A tyrosine stands out on the helical surface of this ankyrin repeat-containing protein from Moumouvirus. Set among hydrophobic side chains and lysines, it offers a binder both a ring to lie against and a hydrogen-bonding partner. The binder here is a nanobody of 118 residues. All structures and binding effects described are predicted by computation, and none is an experimental finding.

Target sequence: MINEYEFKKYLVDAIRIDNINSAIELIKKHKYYNVALDTSIKENYIMLVKYLIINKYCSIDDAIIISLENLQMEIFSYLKKFVTDLKPLLNVVILNNNADSIIQIMEKIQDPYNFFY

Starting nanobody: EVQLQASGGGLVQPGGSLRLSCAASGINAFLYDVSWYRQAPGKQREVVATITWPGSTKYQDSVEGRFTISRDMAKNTVYLQMNSLKPEDTAVYFCNANDDDISDENYWGQGTQVTVSS

Predicted structure:
Amino acid sequence: MINEYEFKKYLVDAIRIDNINSAIELIKKHKYYNVALDTSIKENYIMLVKYLIINKYCSIDDAIIISLENLQMEIFSYLKKFVTDLKPLLNVVILNNNADSIIQIMEKIQDPYNFFY
Amino acid sequence: EVQLQASGGGLVQPGGSLRLSCAASGINAFLYDVSWYRQAPGKQREVVATITWPGSTKYQDSVEGRFTISRDMAKNTVYLQMNSLKPEDTAVYFCNANDDDISDENYWGQGTQVTVSS
């Protein structure tokens, strides 16, 4: 049994060589799902994000929020297609982040009016 | 090596049923949008049904209500249940696994012949 720090290091190694099967085996064995989601989003590794969502280890809502909080706009733009209403998710981001972070996030959003209407 | 193996085709009378299977190896098919296409003689290949990676389904108007796309994650396999078959459903059926939004991957299987004839 390894700790979350060691798990993240091994997971990053598997992601960077594009070895999804090794990444999945690490997740199955150690079950650090939130670390796995955060790491996959920071590494821009959409296939592992999808794996976590499909297996219900993580929600698509959480993946969208984490993508916004990490300015991973490619993943955000992709995942938003699969939700009907982004307003509650944007409200979570606003409530949980400081003003400087919210400003950075809003500056990255292409056409923010689409989220309100 | 990525392979999509389509099977389950055959000769069937009008009103009959067939179940097509697309068995994937080398990828986890449930991480892709998987579609069944068909190509009738002298016609262009057309999409028939799609199951998206989150599980949503879409159908061509002419097959909606008669065809059902589904998947079995444990078997890494996608199915097309075809009911109330008509002669115009006669075609070679192909499966496709696609993620051209981020990873830009696109895989095709070999076709399986479906013939609906009296």

Residues are numbered sequentially along each chain, with no antibody scheme. The tyrosine is the target's Tyr78, met by Trp53 from the binder's CDR2 loop and by Asp101 and Ile102 from CDR3. CDR1 covers target Met47, Lys50, Tyr51 and Ile54, while binder Asp99 and Asp101 form salt bridges with target Lys50 and Lys81, respectively. Each design is made from, and compared with, the best so far, called the current lead.

## Design 1: S103T

Binder Ser103, in CDR3, only grazes target Met47. With threonine, the modelled interaction gets stronger, and this design becomes the current lead. Thr103 rests against Met47, probably because its extra methyl group offers the methionine more nonpolar surface.

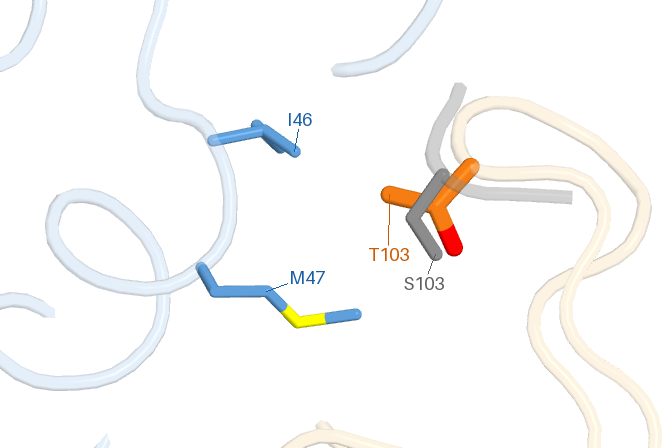
S103T beside target Ile46 and Met47, with the old side chain gray, the new one orange and target residues blue. These views use one predicted model apiece and draw its polar contacts as dashes; the description keeps to bonds found in a majority of the models.

## Design 2: N28M

In CDR1, binder Asn28 brushes target Ile20, Asn21 and Ile24. Methionine leaves predicted binding about the same and is not kept. It settles against both isoleucines, but binder Thr103 loses its packing with target Met47, so gain and loss may cancel.

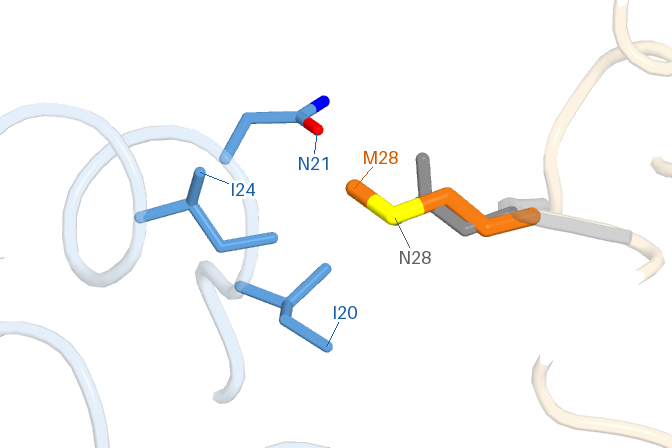
N28M near target Ile20, Asn21 and Ile24.

## Design 3: W53Y

Binder Trp53 lies against target Lys50, Ile53, Tyr78, Leu79 and Phe82, and hydrogen-bonds to Tyr78. Tyrosine is expected to hurt greatly. No reliable binding arrangement emerges; a single ring probably cannot cover the same surface while preserving the hydrogen bond.

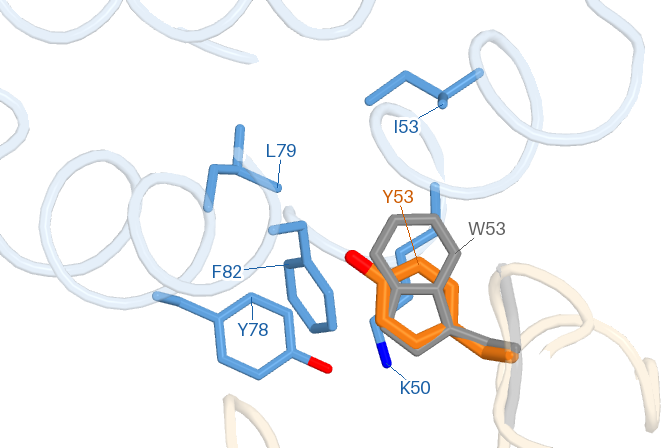
W53Y laid onto the earlier design's pose, among target Lys50, Ile53, Tyr78, Leu79 and Phe82.

## Design 4: F30L+I102R

Binder Phe30, in CDR1, skims target Ile54, while binder Ile102 sits among target Ile46, Glu74, Ile75 and Tyr78. The modelled interaction gets much weaker, and the nanobody cannot be placed with confidence. Burying arginine's charge in a largely nonpolar patch is a plausible cause, even with Glu74 nearby, but the substitutions are not tested separately.

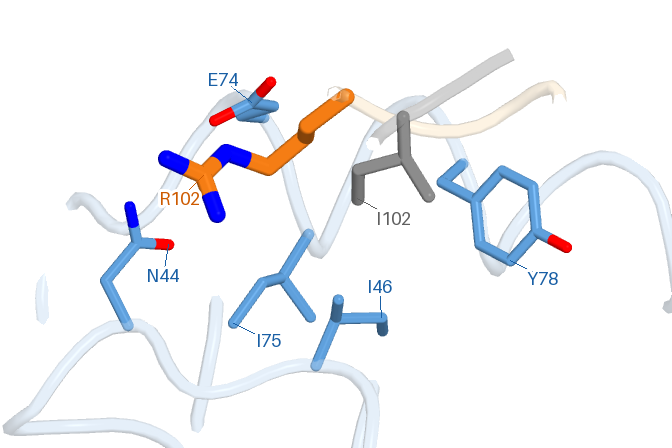
I102R overlaid on the earlier pose, with target Ile46, Glu74, Ile75 and Tyr78.

## Design 5: I102F

Phenylalanine replaces binder Ile102, which contacts target Ile46, Glu74, Ile75 and Tyr78. The substitution is expected to help and joins S103T in the current lead. The ring keeps the same partners and may fill the space between them more completely. The gain comes even though binder Thr103 gives up its packing against target Met47.

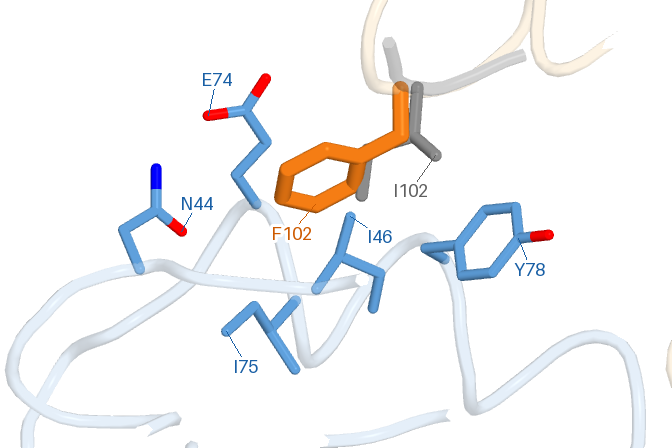
I102F among target Asn44, Ile46, Glu74, Ile75 and Tyr78.

## Design 6: F102V

Binder Phe102, lodged against target Ile46, Glu74, Ile75 and Tyr78, becomes valine. The modelled interaction weakens sharply, leaving no dependable structure of the complex. Valine is smaller than either phenylalanine or isoleucine and probably underfills the patch.

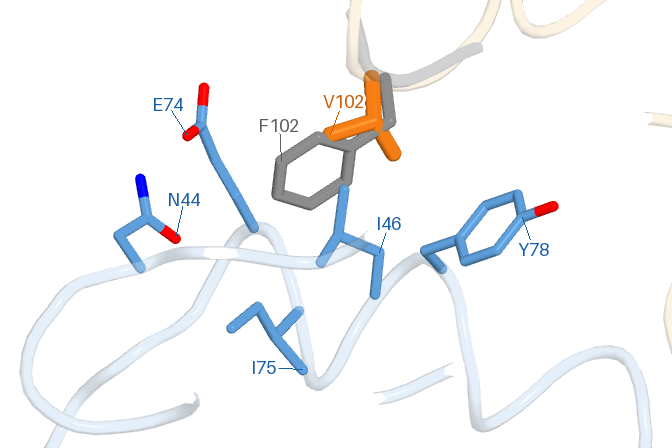
F102V with target Ile46, Glu74, Ile75 and Tyr78.

## Design 7: L31I+P54E

In CDR1, binder Leu31 nestles against target Met47, Lys50 and Tyr51, with a backbone hydrogen bond to Lys50. In CDR2, Pro54 leans on target Phe82. Together these substitutions are expected to hurt badly, and the binding geometry becomes uncertain. Isoleucine branches closer to the backbone, and glutamate trades a rigid nonpolar ring for a flexible charged chain; either or both could be responsible.

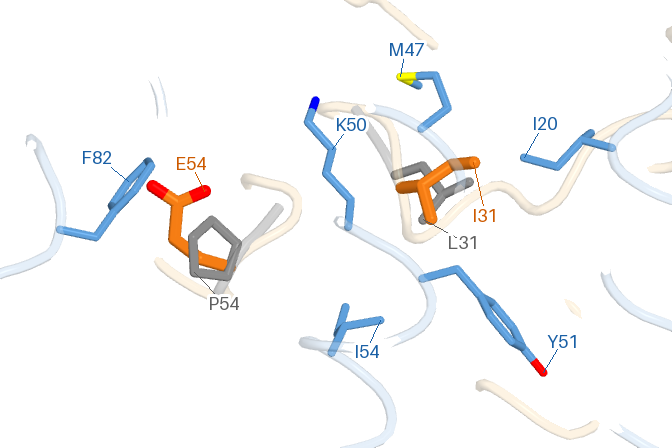
L31I+P54E with target Met47, Lys50, Tyr51 and Phe82.

## Design 8: L31M

Methionine takes the place of binder Leu31 against target Met47, Lys50 and Tyr51. The modelled interaction gets far weaker, with no trustworthy contacts to inspect. Since both side chains are hydrophobic and similar in volume, leucine's forked shape seems to matter.

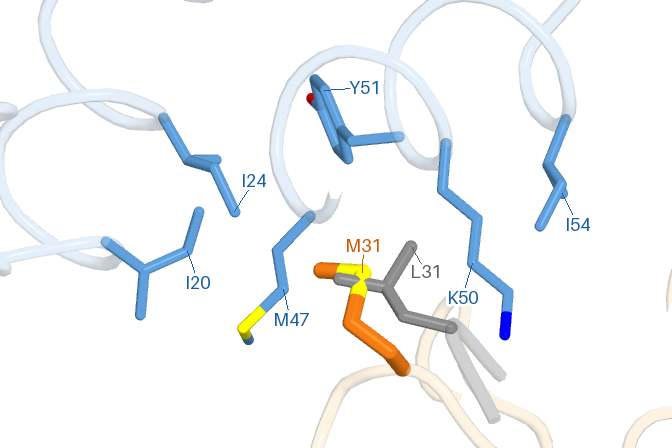
L31M near target Met47, Lys50, Tyr51 and Ile54.

## Design 9: L31R

The same binder leucine, in contact with target Met47, Lys50 and Tyr51, becomes arginine. This is expected to hurt severely, and the prediction settles on no clear placement. A long, positively charged side chain is probably ill suited to a nonpolar contact beside a lysine.

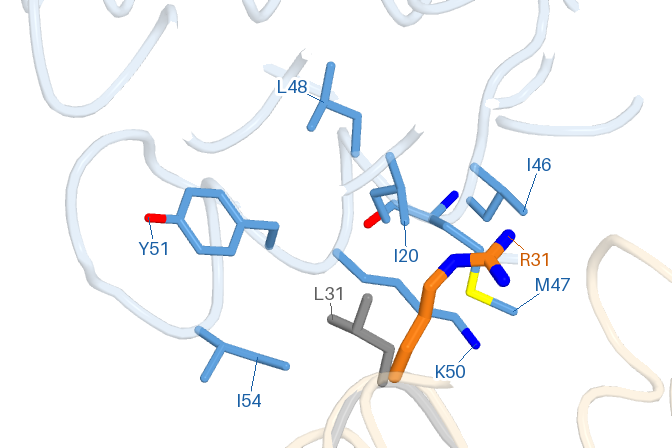
L31R superimposed on the earlier pose, beside target Met47, Lys50 and Tyr51.

## Design 10: L31F+W53F

Phenylalanine replaces both binder Leu31, beside target Met47, Lys50 and Tyr51, and binder Trp53, whose target partners include Ile54, Tyr78 and Phe82. The result is a much weaker modelled interaction of uncertain geometry. The ring may be too bulky at position 31 and too small at 53, where it also lacks tryptophan's hydrogen-bond donor, though the effects cannot be separated.

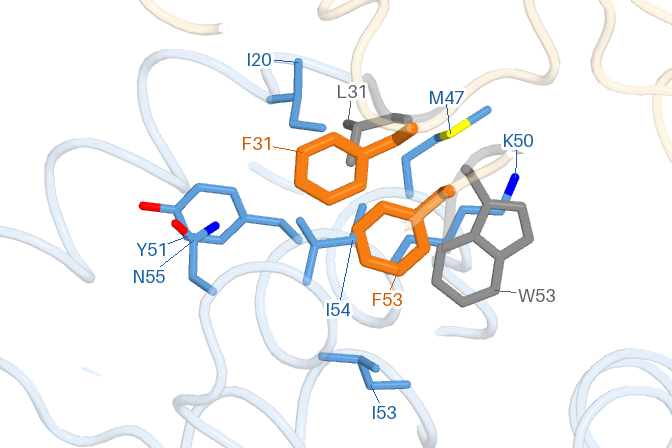
L31F+W53F laid onto the earlier pose, with target Met47, Lys50, Tyr51, Ile53 and Ile54.

## Design 11: F30Y+L31W

Binder Phe30 lightly touches target Tyr51 and Ile54, and its neighbour Leu31 fits against target Met47, Lys50 and Tyr51. Enlarging both is expected to hurt greatly, and no convincing complex results. Crowding by tryptophan would agree with the other results at position 31, but the new tyrosine may contribute.

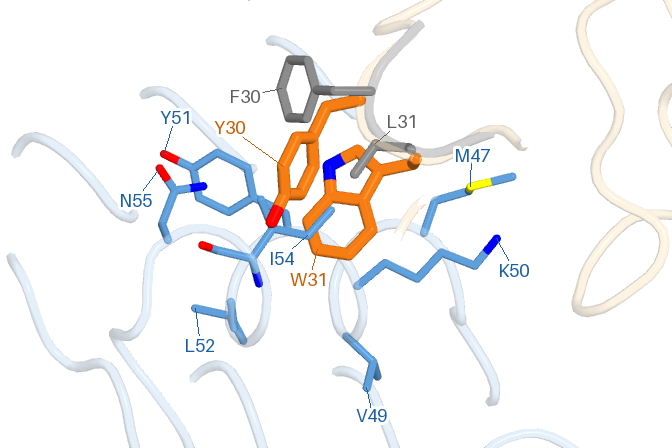
F30Y+L31W overlaid on the earlier pose, near target Met47, Lys50, Tyr51 and Ile54.

## Design 12: N28Y

Tyrosine replaces binder Asn28, which makes glancing contact with target Ile20, Asn21 and Ile24. The modelled interaction gets much weaker, and the nanobody's position is unresolved. Such light original contacts do not explain the loss, although a rigid ring might clash where flexible methionine can adapt.

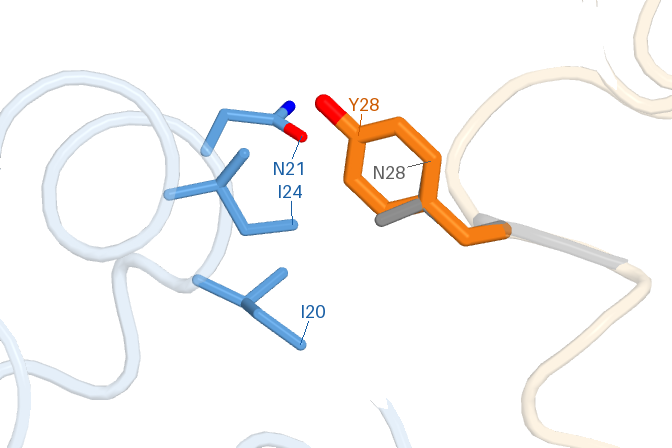
N28Y placed on the earlier pose, beside target Ile20, Asn21 and Ile24.

## Design 13: D101Q

Binder Asp101 rests on target Tyr78 and forms a salt bridge with target Lys81. Glutamine is expected to hurt badly and yields no reliable pose. A neutral amide cannot keep the charge pair, and the longer chain may also fit poorly beside the tyrosine.

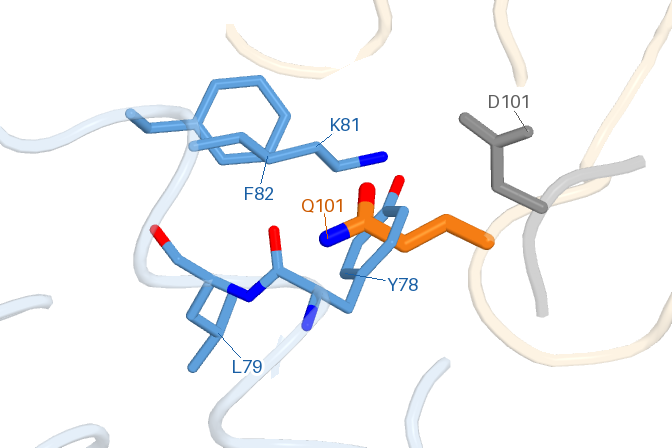
D101Q laid onto the earlier pose, with target Tyr78, Leu79, Lys81 and Phe82.

## Design 14: N28L+D104G

Binder Asn28 just reaches target Ile20, Asn21 and Ile24, while Asp104, in CDR3, has no lasting contact with the target. The modelled interaction gets stronger, and both substitutions enter the current lead. Leu28 merely grazes Ile24 and Gly104 makes no steady contact, so the contacts do not explain the gain. Glycine might let CDR3 settle more comfortably, but neither substitution can be credited alone.

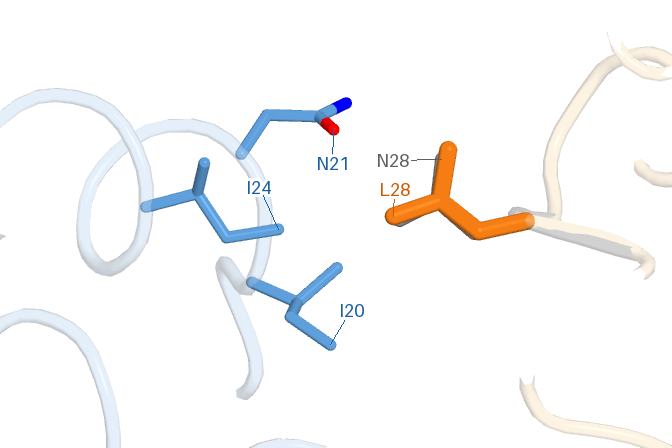
N28L near target Ile20, Asn21 and Ile24.

## Design 15: F30S+F102L

In the current lead, binder Phe30 lies against target Tyr51 and Ile54, and binder Phe102 against target Asn44, Ile46, Glu74, Ile75 and Tyr78. Removing both rings makes the modelled interaction far weaker. Ser30 only brushes Ile54, and Leu102 scarcely reaches Glu74. Lost packing is the likely cause, with each position's share unknown.

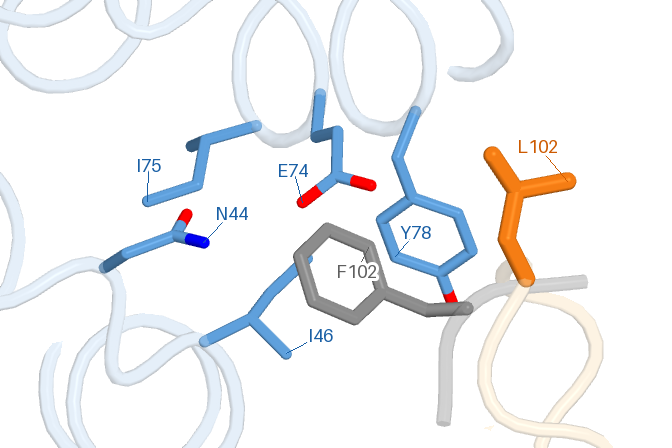
F102L among target Asn44, Ile46, Glu74, Ile75 and Tyr78.

## Design 16: T103G

Binder Thr103 is in faint contact with target Ile46 and Met47. Glycine here is expected to hurt greatly. It keeps no steady contact, yet so little is lost directly that another cause seems likely: consecutive glycines at 103 and 104 may leave CDR3 too flexible.

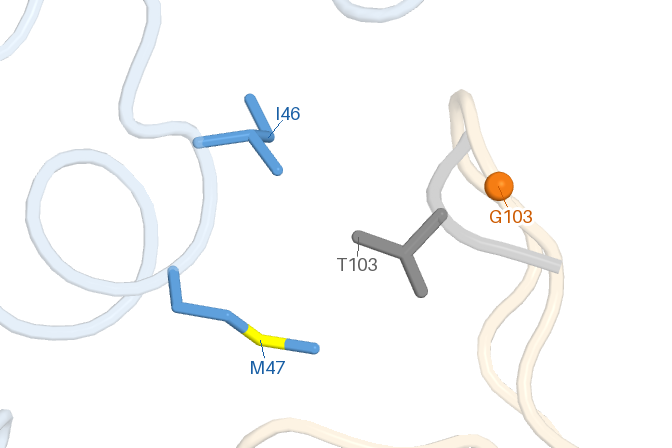
T103G beside target Ile46 and Met47.

## Design 17: D101G

Glycine replaces binder Asp101, the partner of target Tyr78 and Lys81. The modelled interaction gets weaker. Gly101 retains neither the packing nor the salt bridge, which probably accounts for the loss. The penalty is milder than with glutamine, perhaps because glycine adds no awkward bulk, although the two designs start from different leads.

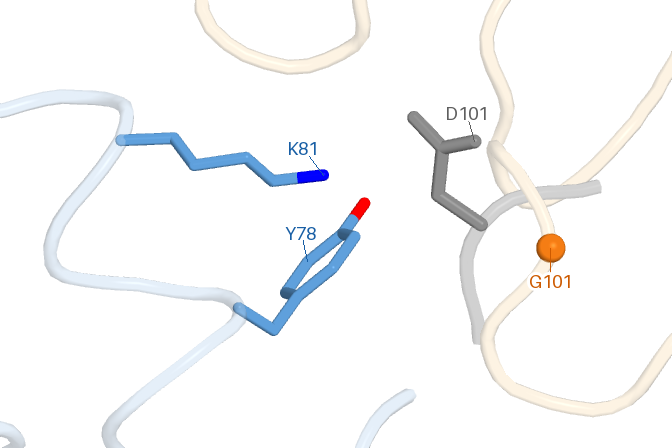
D101G with target Tyr78 and Lys81.

## Design 18: F102V

With Leu28 and Gly104 now in the binder, valine again replaces Phe102, which touches target Asn44, Ile46, Glu74, Ile75 and Tyr78. The substitution is expected to hurt severely. Val102 reaches only Ile46 and Tyr78, and binder Asp99 loses its packing against target Met47. This supports the inference that valine is too small for the patch.

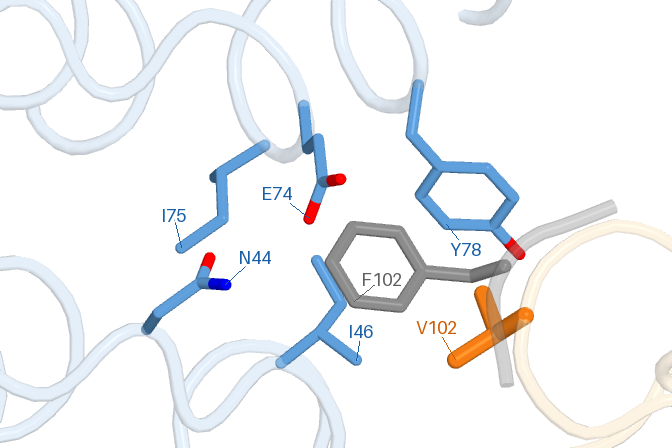
F102V among target Asn44, Ile46, Glu74, Ile75 and Tyr78.

## Design 19: W53K

Binder Trp53 spans target Lys50, Ile53, Ile54, Tyr78, Leu79 and Phe82, with its hydrogen bond to Tyr78. With lysine, the modelled interaction gets far weaker and no credible pose is found. A slender, charged chain probably cannot replace the broad ring on this mostly hydrophobic surface, particularly next to Lys50.

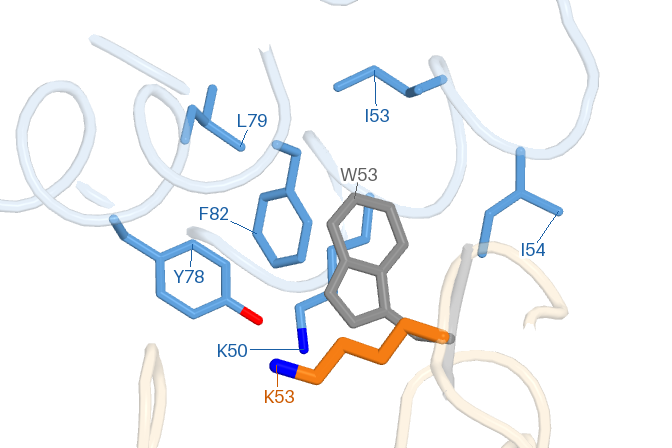
W53K overlaid on the earlier pose, among target Lys50, Ile53, Ile54, Tyr78, Leu79 and Phe82.

## What the predictions favor

The best overall is design 14, which carries N28L+I102F+S103T+D104G. Its modelled interaction is much stronger than that of the starting nanobody, and its interface is predicted with confidence.

Final sequence: EVQLQASGGGLVQPGGSLRLSCAASGILAFLYDVSWYRQAPGKQREVVATITWPGSTKYQDSVEGRFTISRDMAKNTVYLQMNSLKPEDTAVYFCNANDDDFTGENYWGQGTQVTVSS

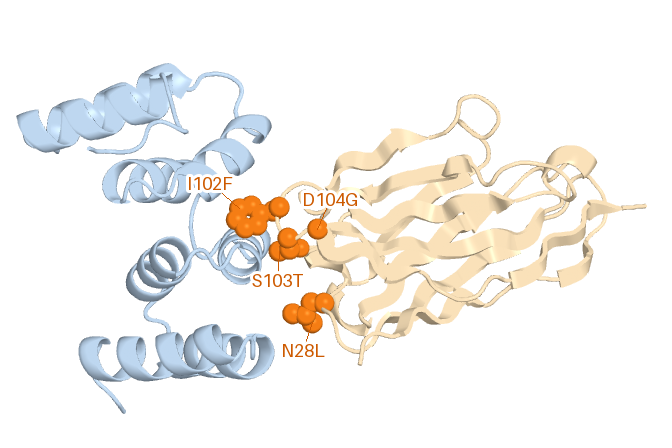
The whole final complex, with the target pale blue, the binder pale orange and side chains that differ from the start as orange spheres.

The predictions favor a binder built on closely fitted hydrophobic side chains at positions 31, 53 and 102. Leucine at 31 suits target Met47, Lys50 and Tyr51, where even methionine fares poorly. Tryptophan at 53 combines broad packing with a hydrogen bond to target Tyr78. At 102, phenylalanine is preferred to isoleucine, and strongly to valine, against target Ile46, Glu74, Ile75 and Tyr78.

Around this core, binder Phe30 and framework Met73 cover target Ile54, binder Tyr32 meets target Met47, and binder Pro54 meets target Phe82, although none is tested alone. Aspartate is favored at 101, opposite target Lys81, and the unvaried binder Asp99 pairs with target Lys50. Threonine is the best of the residues tried at 103, and leucine at 28 with glycine at 104 is expected to help as a pair.

The predictions argue against shrinking the aromatic side chains at 53 and 102, reshaping Leu31, putting positive charge into the hydrophobic contacts, neutralizing Asp101, or introducing tyrosine at 28 or glycine at 103.